# Side-chain replacements in an antibody against an Actinopolymorpha anti-anti-sigma factor

The target is an anti-anti-sigma factor from Actinopolymorpha, or possibly one domain of it. The site combines helical surfaces with a loop carrying charged residues, and the binder is an antibody Fv.

Target sequence: MAATALLHDQVIVNLTEDLLAEGTADLRWQLHDLVLAGSRQIIVDVSAVDRVSSTAVAALLTAHRACRARGGGVVIRRPSRRTLDLLHHTGLHRILEVEENP

Starting heavy and light chains: VH: QVQLVQSGAELKKPGASVKLSCKASGYTFTDDEMSWVKQATGQGLEWIGEILPMFSLPYYNEKFKGRATLTADKSTSTAYMELRSLRSEDSAVYFCARDKQAIGMDIWGTGTTVTVSS VL: DIQMTQSPSSLSASVGDRVTITCKASDHLKRSLAWYQQKPGQAPRLLISGASKLHTGVPSRFSGSGTGKDYTLTISSLQPEDFATYYCQQSRDDPYTFGGGTKVEIK

This is the structural model for those sequences.
């Protein structure tokens, strides 16, 4: 019997003003830890913020790339209109999965 | 030393345009947003919009959309605001400010006075 | 647009007084609110972010509180350098709007 591994380790990160209070360092550490813990899909819920900064986008892309190595990725959940506009302007909507209403 | 150095005072006639500059130094220009804020004499503060220099992506307060244009030059670390079809109510001090997500406008330029008179 | 109503518009106070300034939003801010200080002829200076987080270099006599629609800036013991105009600003929804300001004057 072939060994079967459950690779559906899905985790949710809430992007809040508290998480970003000291810049993006805490976000980067949390994403890094989740990747090292073996997460395949990281859902980043951005409903608590109107905007996502350039450095936050970079952190999300770094985590996405790491998750892609396991067949997963980063999902942006409940973006504001402004965040959706950013994703479309940059073409990132073609790279990151977007869940407007899960 | 993080600094935002703004261009000098401008005197304009109604109907003209003005382009203000804001040169950043002491930090990585593309890491943070740059907001523009208007303050007419003896009045409060009004957000005009902001630009994300990394993506050259502006966002505008609808009140200024169509007349204001925000741009950024990454090679000179300079943000620009152009305001067209000037009116007397555009007379104000215009500030640029580094805007950090979840923190706010933590570094401000010294402001540029624009006077619009016949 | 979220409207910010700041009160009082002005107040007179003495050195050592406790000063309280309020800011009411027309919609819930989820603590996406900042406080700024501005002295005549100067740019604003960030005091408080995230409703209650004291910005680096700001004296501990400044504090912020509030949730939902109602927010407060408190100066526990007014100092001579605190006579200025104070503004709240919401960053919950674009356009990001300021309160009308509170001028704190020496009595």

Numbering is sequential along each chain; antibody residues are marked heavy or light, and the rest belong to the target. All structures and effects on binding are computed rather than measured, and may be mistaken.

At the start, heavy CDR-H2 lies against Ser54, Val57 and the helix spanning Arg82 to Thr90. CDR-H3 reaches Glu17, Leu20 and Arg51 to Ser53, while the light chain meets Glu17, Glu22, Asp50, Arg51 and Arg82. Each variant is compared with the parent, meaning the best design so far.

## Arginine in place of heavy Lys100

Heavy Lys100, in CDR-H3, only grazes Arg51. Its replacement is predicted to be neutral, and the parent is retained. Arginine is just as peripheral, so exchanging one long cation for another probably matters little here.

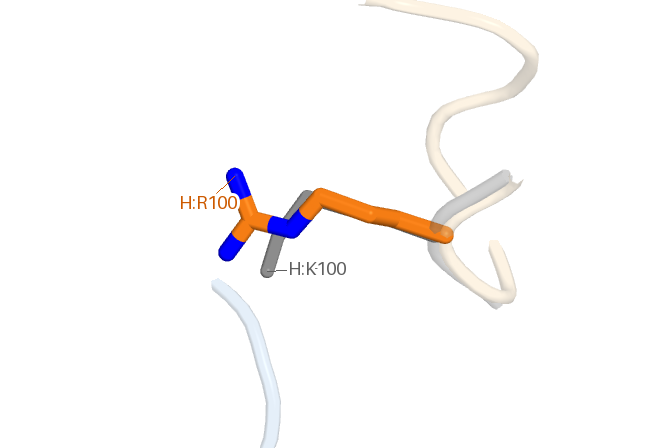
Arginine in place of heavy Lys100, with the old side chain gray and the new one orange; target residues, blue in these close-ups, are too distant to be drawn here. In every panel, a dashed line is a polar contact in that particular model; the text goes by what most predictions agree on, which may be fewer bonds.

## Glutamine in place of heavy Asp31 and arginine in place of heavy Glu50

Heavy Asp31 of CDR-H1 rests against Thr55, and heavy Glu50 of CDR-H2 forms salt bridges with Arg51 and Arg82. The pair of replacements is predicted to be severely harmful, and no reliable complex emerges. A positive charge facing two arginines is a plausible cause, although the glutamine may contribute.

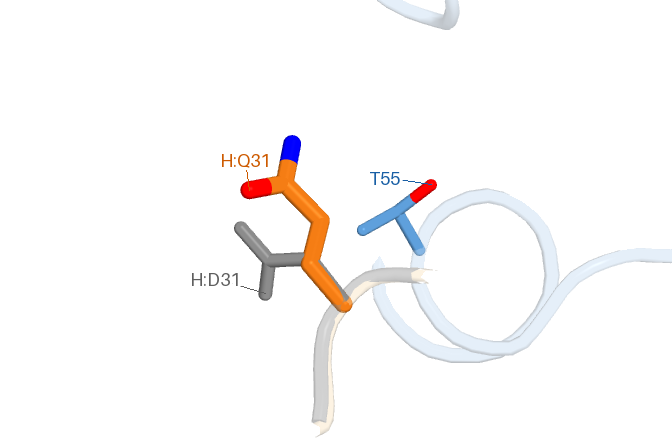
Glutamine in place of heavy Asp31 near Thr55, laid onto the parent's pose.

## Asparagine in place of heavy Glu50 and glutamate in place of light Asp94

Heavy Glu50 pairs with both arginines, while light Asp94 of CDR-L3 makes a backbone hydrogen bond with Asp50 despite their like charges. This variant is predicted to be strongly deleterious, leaving the antibody's position uncertain. Asparagine cannot form salt bridges and glutamate keeps an acid near Asp50, but their effects cannot be separated.

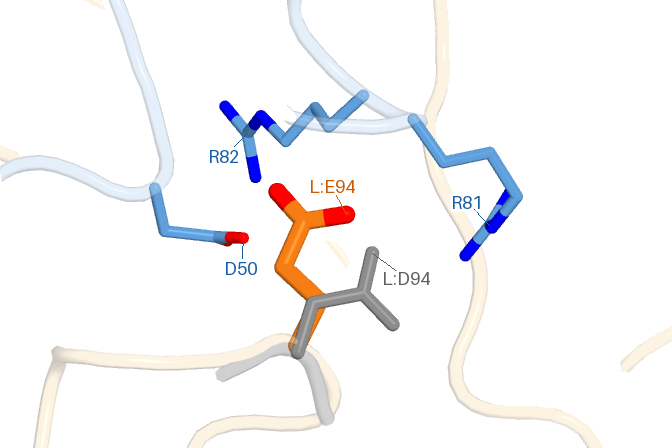
Glutamate in place of light Asp94 with Asp50, Arg81 and Arg82, laid onto the parent's pose.

## Glutamate in place of heavy Leu52 and serine in place of heavy Ala102

Heavy Leu52 of CDR-H2 lightly brushes Ser54, Arg82 and Leu86, and heavy Ala102 of CDR-H3 sits against Glu17 and Leu20. Together the replacements are predicted to be very harmful, with no dependable binding geometry. Both put polar groups near target leucines, where shedding water may go unrewarded.

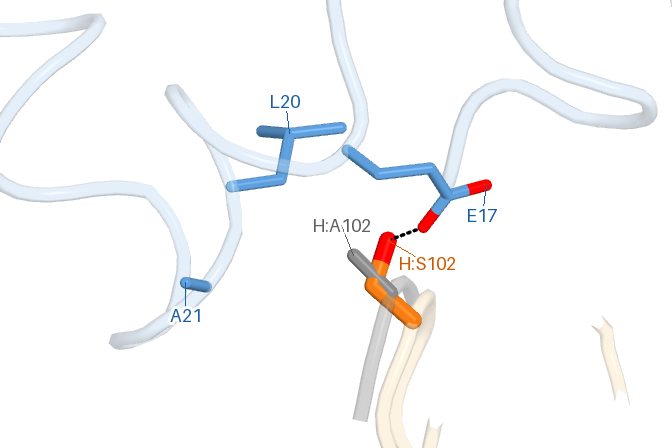
Serine in place of heavy Ala102 beside Glu17, Leu20 and Ala21.

## Serine in place of light Arg31, aspartate in place of light Ser91 and isoleucine in place of light Tyr96

Light Arg31 skims Glu17, and light Ser91 skims Asp50 and Arg51. Light Tyr96 of CDR-L3 lies against Asp50, Arg51 and Arg82, hydrogen bonding to Asp50 and Arg82. The combination is predicted to be highly deleterious.

The aspartate gains a salt bridge with Arg51, but the serine makes no lasting contact and the isoleucine hardly reaches Arg51. Losing the aromatic ring may outweigh the new ion pair, though no replacement is tested alone.

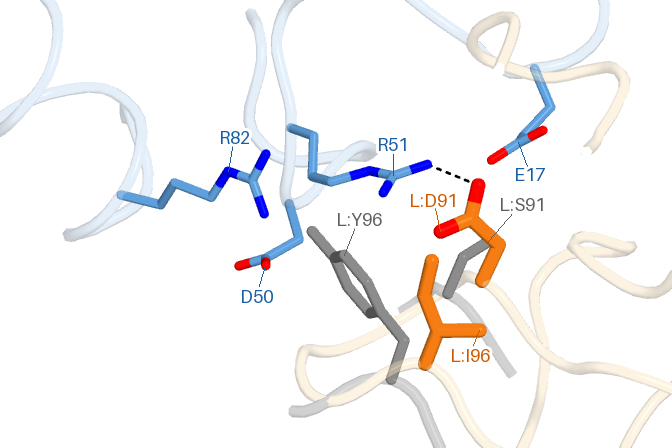
Isoleucine in place of light Tyr96 and aspartate in place of light Ser91, with Glu17, Asp50, Arg51 and Arg82.

## Tyrosine in place of heavy Glu50

Here the glutamate bridging Arg51 and Arg82 is the only residue changed. The replacement is predicted to be severely harmful, and the complex cannot be modelled with confidence. Tyrosine adds bulk, but like arginine and asparagine it also removes the negative charge, suggesting that this part of the target needs an acidic partner.

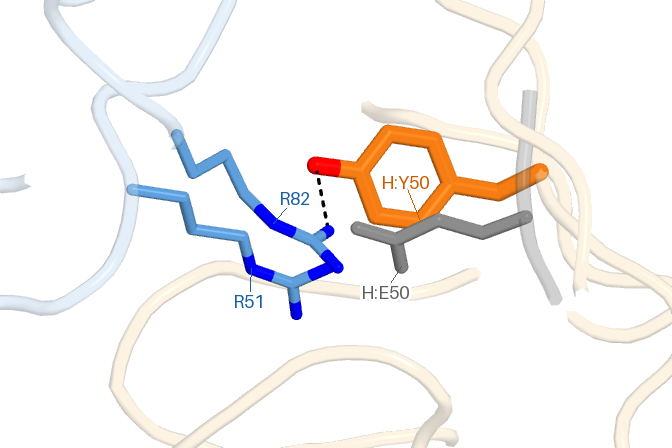
Tyrosine in place of heavy Glu50 beside Arg51 and Arg82.

## Glutamate in place of heavy Asp31, tyrosine in place of heavy Glu50 and asparagine in place of heavy Leu57

Heavy Asp31 contacts Thr55, heavy Glu50 the two arginines, and heavy Leu57 of CDR-H2 both Leu86 and His89. The variant is predicted to be strongly deleterious and has no trustworthy arrangement on the target. The tyrosine alone does as much, so little is learned about its companions.

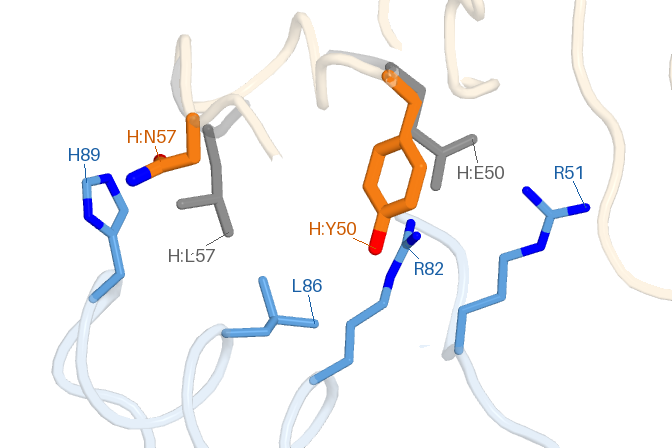
Tyrosine in place of heavy Glu50 and asparagine in place of heavy Leu57, laid onto the parent's pose with Arg51, Arg82, Leu86 and His89.

## Glutamine in place of heavy Ile103 and histidine in place of light Ser32

Heavy Ile103 of CDR-H3 is in marginal contact with Ala21 and Gly23, while light Ser32 of CDR-L1 hydrogen bonds to Glu17. Changing both is predicted to be very harmful, and the docking becomes unreliable. Either the added polarity near Ala21 or the added bulk near Glu17 could be responsible.

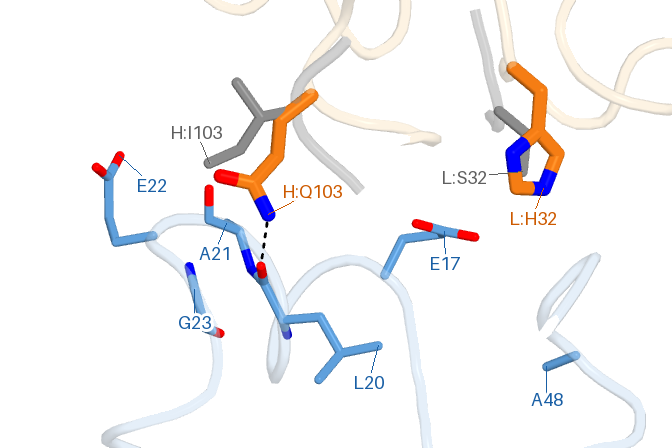
Glutamine in place of heavy Ile103 and histidine in place of light Ser32, with Glu17, Leu20 to Gly23 and Ala48.

## Histidine in place of light Ser32

The serine that bonds to Glu17 is now replaced by itself. This too is predicted to be highly deleterious, with no settled complex. Histidine is thus sufficient to account for the preceding result, perhaps because its ring cannot fit where a small hydroxyl does.

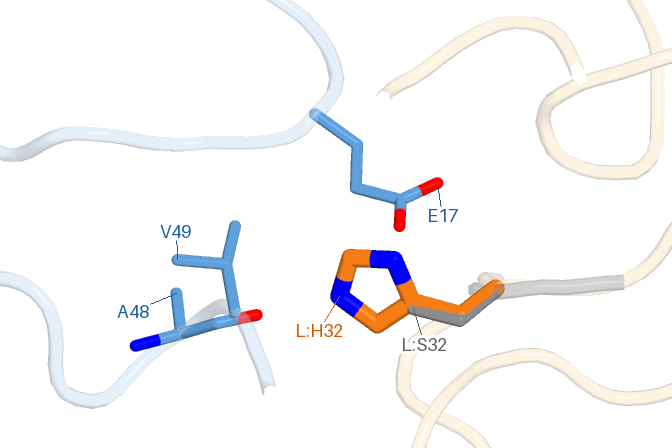
Histidine in place of light Ser32 with Glu17, Ala48 and Val49, laid onto the parent's pose.

## Leucine in place of heavy Gln101, lysine in place of light Arg92 and serine in place of light Asp93

Heavy Gln101 of CDR-H3 touches Leu20, Val52 and Ser53, hydrogen bonding to the Arg51 backbone and to both backbone and side chain of Ser53. In CDR-L3, light Arg92 grazes Asp50 and light Asp93 brings a like charge close to it. The set is predicted to be harmful.

Leucine contacts Leu20 and Arg51 to Ser53 without hydrogen bonds, and both new light residues merely brush Asp50. Heavy Phe55 also loses its backbone bond to His89. These contacts do not identify which replacement is costly.

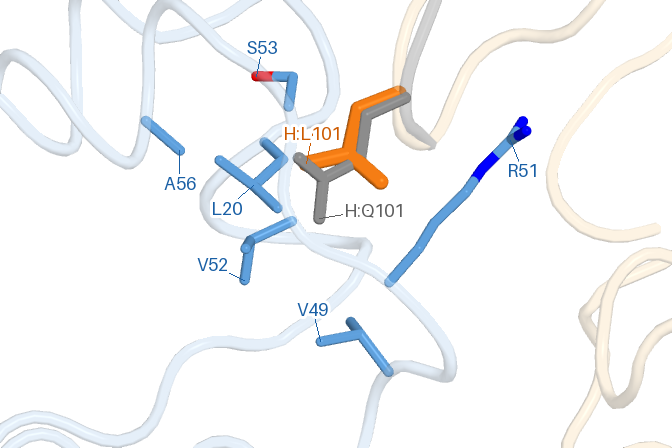
Leucine in place of heavy Gln101 among Leu20, Val49, Arg51, Val52, Ser53 and Ala56.

## Threonine in place of heavy Gln101 and arginine in place of light Lys30

Heavy Gln101 makes the hydrogen bonds just described, whereas light Lys30 of CDR-L1 has no stable target contact. The pair is predicted to be beneficial, and this variant becomes the parent.

Threonine lies against Leu20, Arg51 and Ser53 without those bonds, so their loss alone is unlikely to explain the leucine variant. The arginine forms a salt bridge with Asp50 and a hydrogen bond to the Ser47 backbone. Light Ser32 gains a bond to Asp50 and light Lys53 a salt bridge to Asp18, while heavy Phe55 loses its Leu86 contact and His89 bond. Better pairing with Asp50 may drive the gain, but the credit cannot be divided.

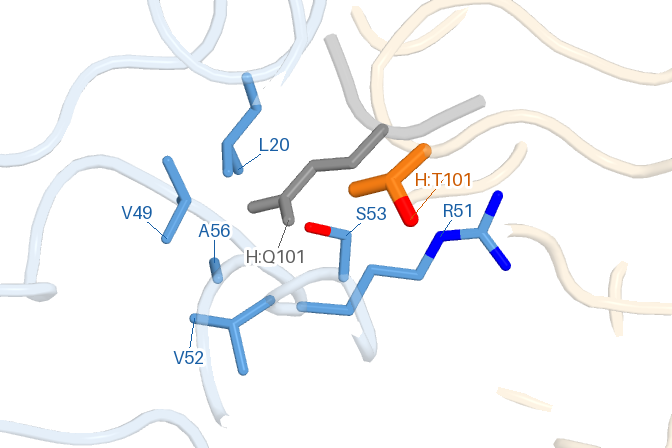
Threonine in place of heavy Gln101 among Leu20, Val49, Arg51, Val52, Ser53 and Ala56.

## Glutamate in place of heavy Asp31, tyrosine in place of heavy Phe55 and isoleucine in place of heavy Leu57

Heavy Asp31 meets Thr55, heavy Phe55 of CDR-H2 covers Ser54, Val57 and Thr90, and heavy Leu57 adjoins Leu86 and His89. Although chemically conservative, the replacements are predicted to be severely harmful and yield no credible complex. This helical surface may be sensitive to an extra hydroxyl or altered branching.

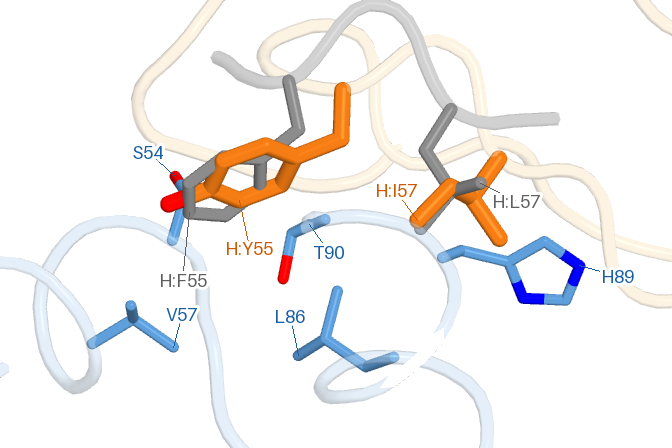
Tyrosine in place of heavy Phe55 and isoleucine in place of heavy Leu57, with Ser54, Val57, Leu86, His89 and Thr90.

## Phenylalanine in place of light Tyr96

In the present parent, light Tyr96 lies against Arg51 and hydrogen bonds to Arg51 and Arg82. Removing its hydroxyl is predicted to be helpful, and the replacement is carried forward.

Phenylalanine keeps the Arg51 contact without either bond, and heavy Glu50 loses its salt bridge to Arg51. The contacts do not explain the gain. Together with the isoleucine variant, the result suggests that the flat ring, a good partner for arginine, matters more than the hydroxyl.

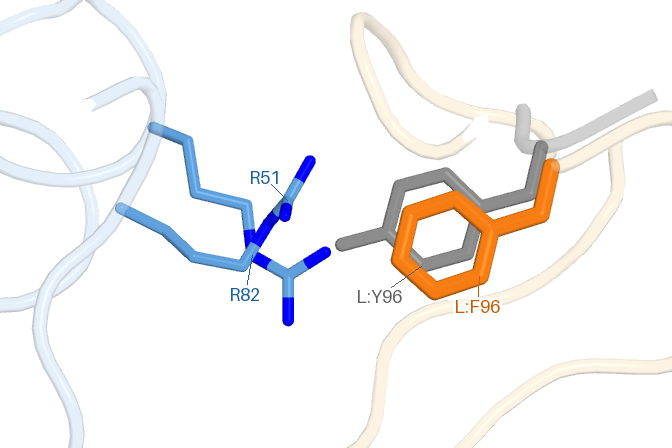
Phenylalanine in place of light Tyr96 beside Arg51 and Arg82.

## Threonine in place of heavy Ala102 and lysine in place of light Arg92

Heavy Ala102 now nestles against Glu17, Leu20 and Ala21, and light Arg92 has a salt bridge with Asp50. This variant is predicted to be deleterious.

Threonine retains only Leu20, heavy Ile103 loses Ala21, and lysine touches Asp50 without a salt bridge. Gains elsewhere, including a restored bridge from heavy Glu50 to Arg51, do not compensate. A poorer fit to the helix or weaker charge pairing could be the cause.

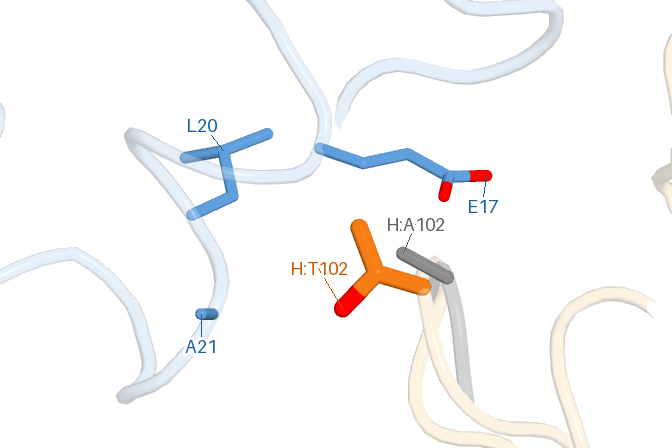
Threonine in place of heavy Ala102 beside Glu17, Leu20 and Ala21.

## Valine in place of heavy Ile103, isoleucine in place of light Leu29 and lysine in place of light Arg31

Heavy Ile103 rests on Ala21; in CDR-L1, light Leu29 skims Asp50 and light Arg31 has no persistent contact. The three replacements are predicted to be beneficial and pass into the new parent.

Valine keeps the Ala21 contact, neither light residue engages the target steadily, and heavy Phe55 regains Leu86. A subtle reseating of the loops is possible, but the contacts offer little explanation.

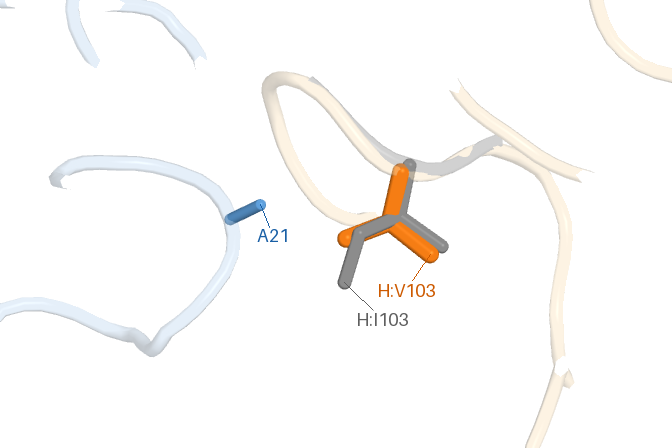
Valine in place of heavy Ile103 next to Ala21.

## Tryptophan in place of heavy Tyr59

Heavy Tyr59 of CDR-H2 leans against Arg82. Enlarging its ring is predicted to be harmful.

Tryptophan keeps Arg82 and hydrogen bonds to Asp85, and heavy Glu33 gains salt bridges with Arg51 and Arg82. However, heavy Phe55 leaves Ser54 and Val57, and light Ser91 loses its backbone bond to Arg51. The larger ring probably shifts the interface, sacrificing more than its new polar contacts return.

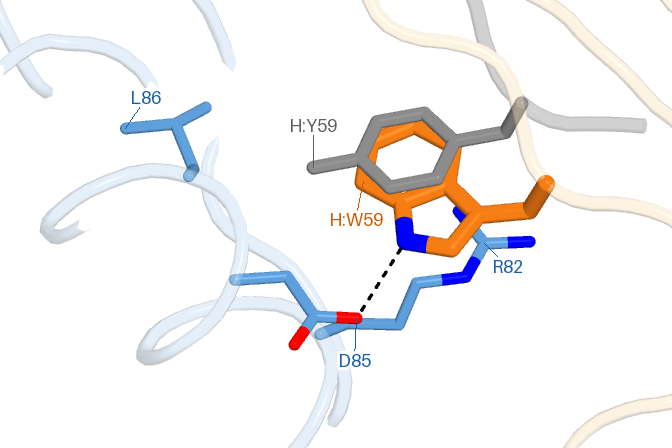
Tryptophan in place of heavy Tyr59 with Arg82, Asp85 and Leu86.

## Valine in place of heavy Phe55 and glycine in place of light Ser32

Heavy Phe55 spans Ser54, Val57, Leu86 and Thr90, and light Ser32 hydrogen bonds to Asp50. Shrinking both is predicted to be strongly deleterious.

Valine reaches only His89 and Thr90, with a backbone bond to His89, while glycine makes no lasting contact. Heavy Thr101 also loses Ser53. Reduced nonpolar coverage and the missing hydroxyl may both contribute.

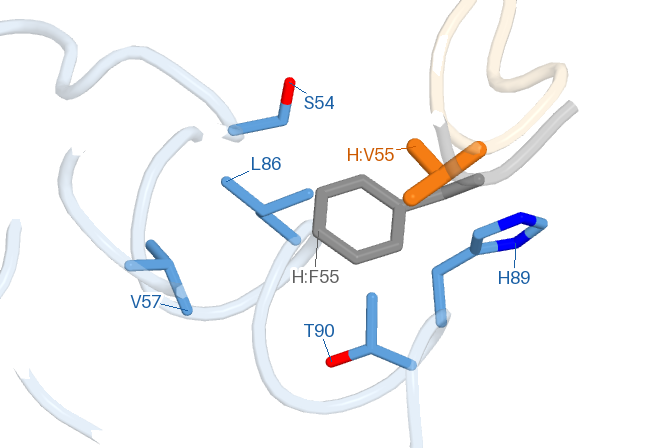
Valine in place of heavy Phe55 with Ser54, Val57, Leu86, His89 and Thr90.

## The resulting design and the preferences of the target

The best design carries heavy Thr101 and Val103 with light Ile29, Arg30, Lys31 and Phe96. It is predicted to bind far better than the starting antibody, through a confidently modelled interface.

Final heavy and light chains: VH: QVQLVQSGAELKKPGASVKLSCKASGYTFTDDEMSWVKQATGQGLEWIGEILPMFSLPYYNEKFKGRATLTADKSTSTAYMELRSLRSEDSAVYFCARDKTAVGMDIWGTGTTVTVSS VL: DIQMTQSPSSLSASVGDRVTITCKASDHIRKSLAWYQQKPGQAPRLLISGASKLHTGVPSRFSGSGTGKDYTLTISSLQPEDFATYYCQQSRDDPFTFGGGTKVEIK

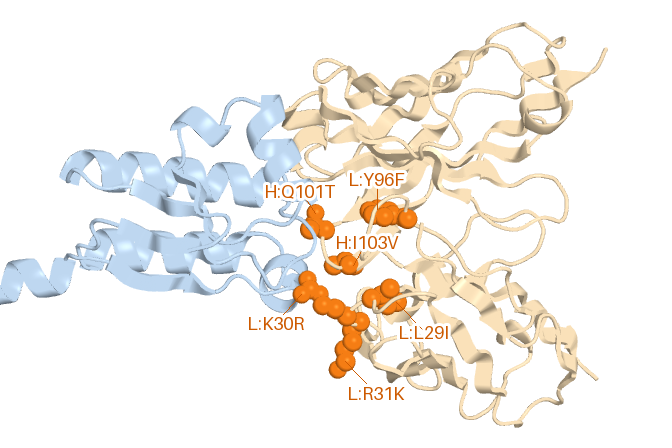
The final complex, with the target pale blue, the binder pale orange and side chains that differ from the start as orange spheres.

The predictions favor complementary charges at the center of the site. Arg82 pairs with heavy Glu50 and light Asp94 and is flanked by heavy Tyr59, while Arg51 meets the ring of light Phe96. Asp50 is served by light Arg30, Arg92 and the small hydroxyl of Ser32, and Asp18 by light Lys53.

On the helices, they favor closely fitted nonpolar groups: heavy Phe55 and Leu57 over Val57, Leu86, His89 and Thr90, and compact heavy Ala102 and Val103 around Leu20 and Ala21, with heavy Thr101 beside Ser53.

The clearest things to avoid, each tested alone, are tyrosine in place of heavy Glu50, histidine in place of light Ser32 and tryptophan in place of heavy Tyr59. Changes to heavy Phe55, heavy Ala102 or light Arg92 are disfavored only in combinations. Overall, the predictions favor preserving the fit of these side chains over simply adding hydrogen bonds or salt bridges.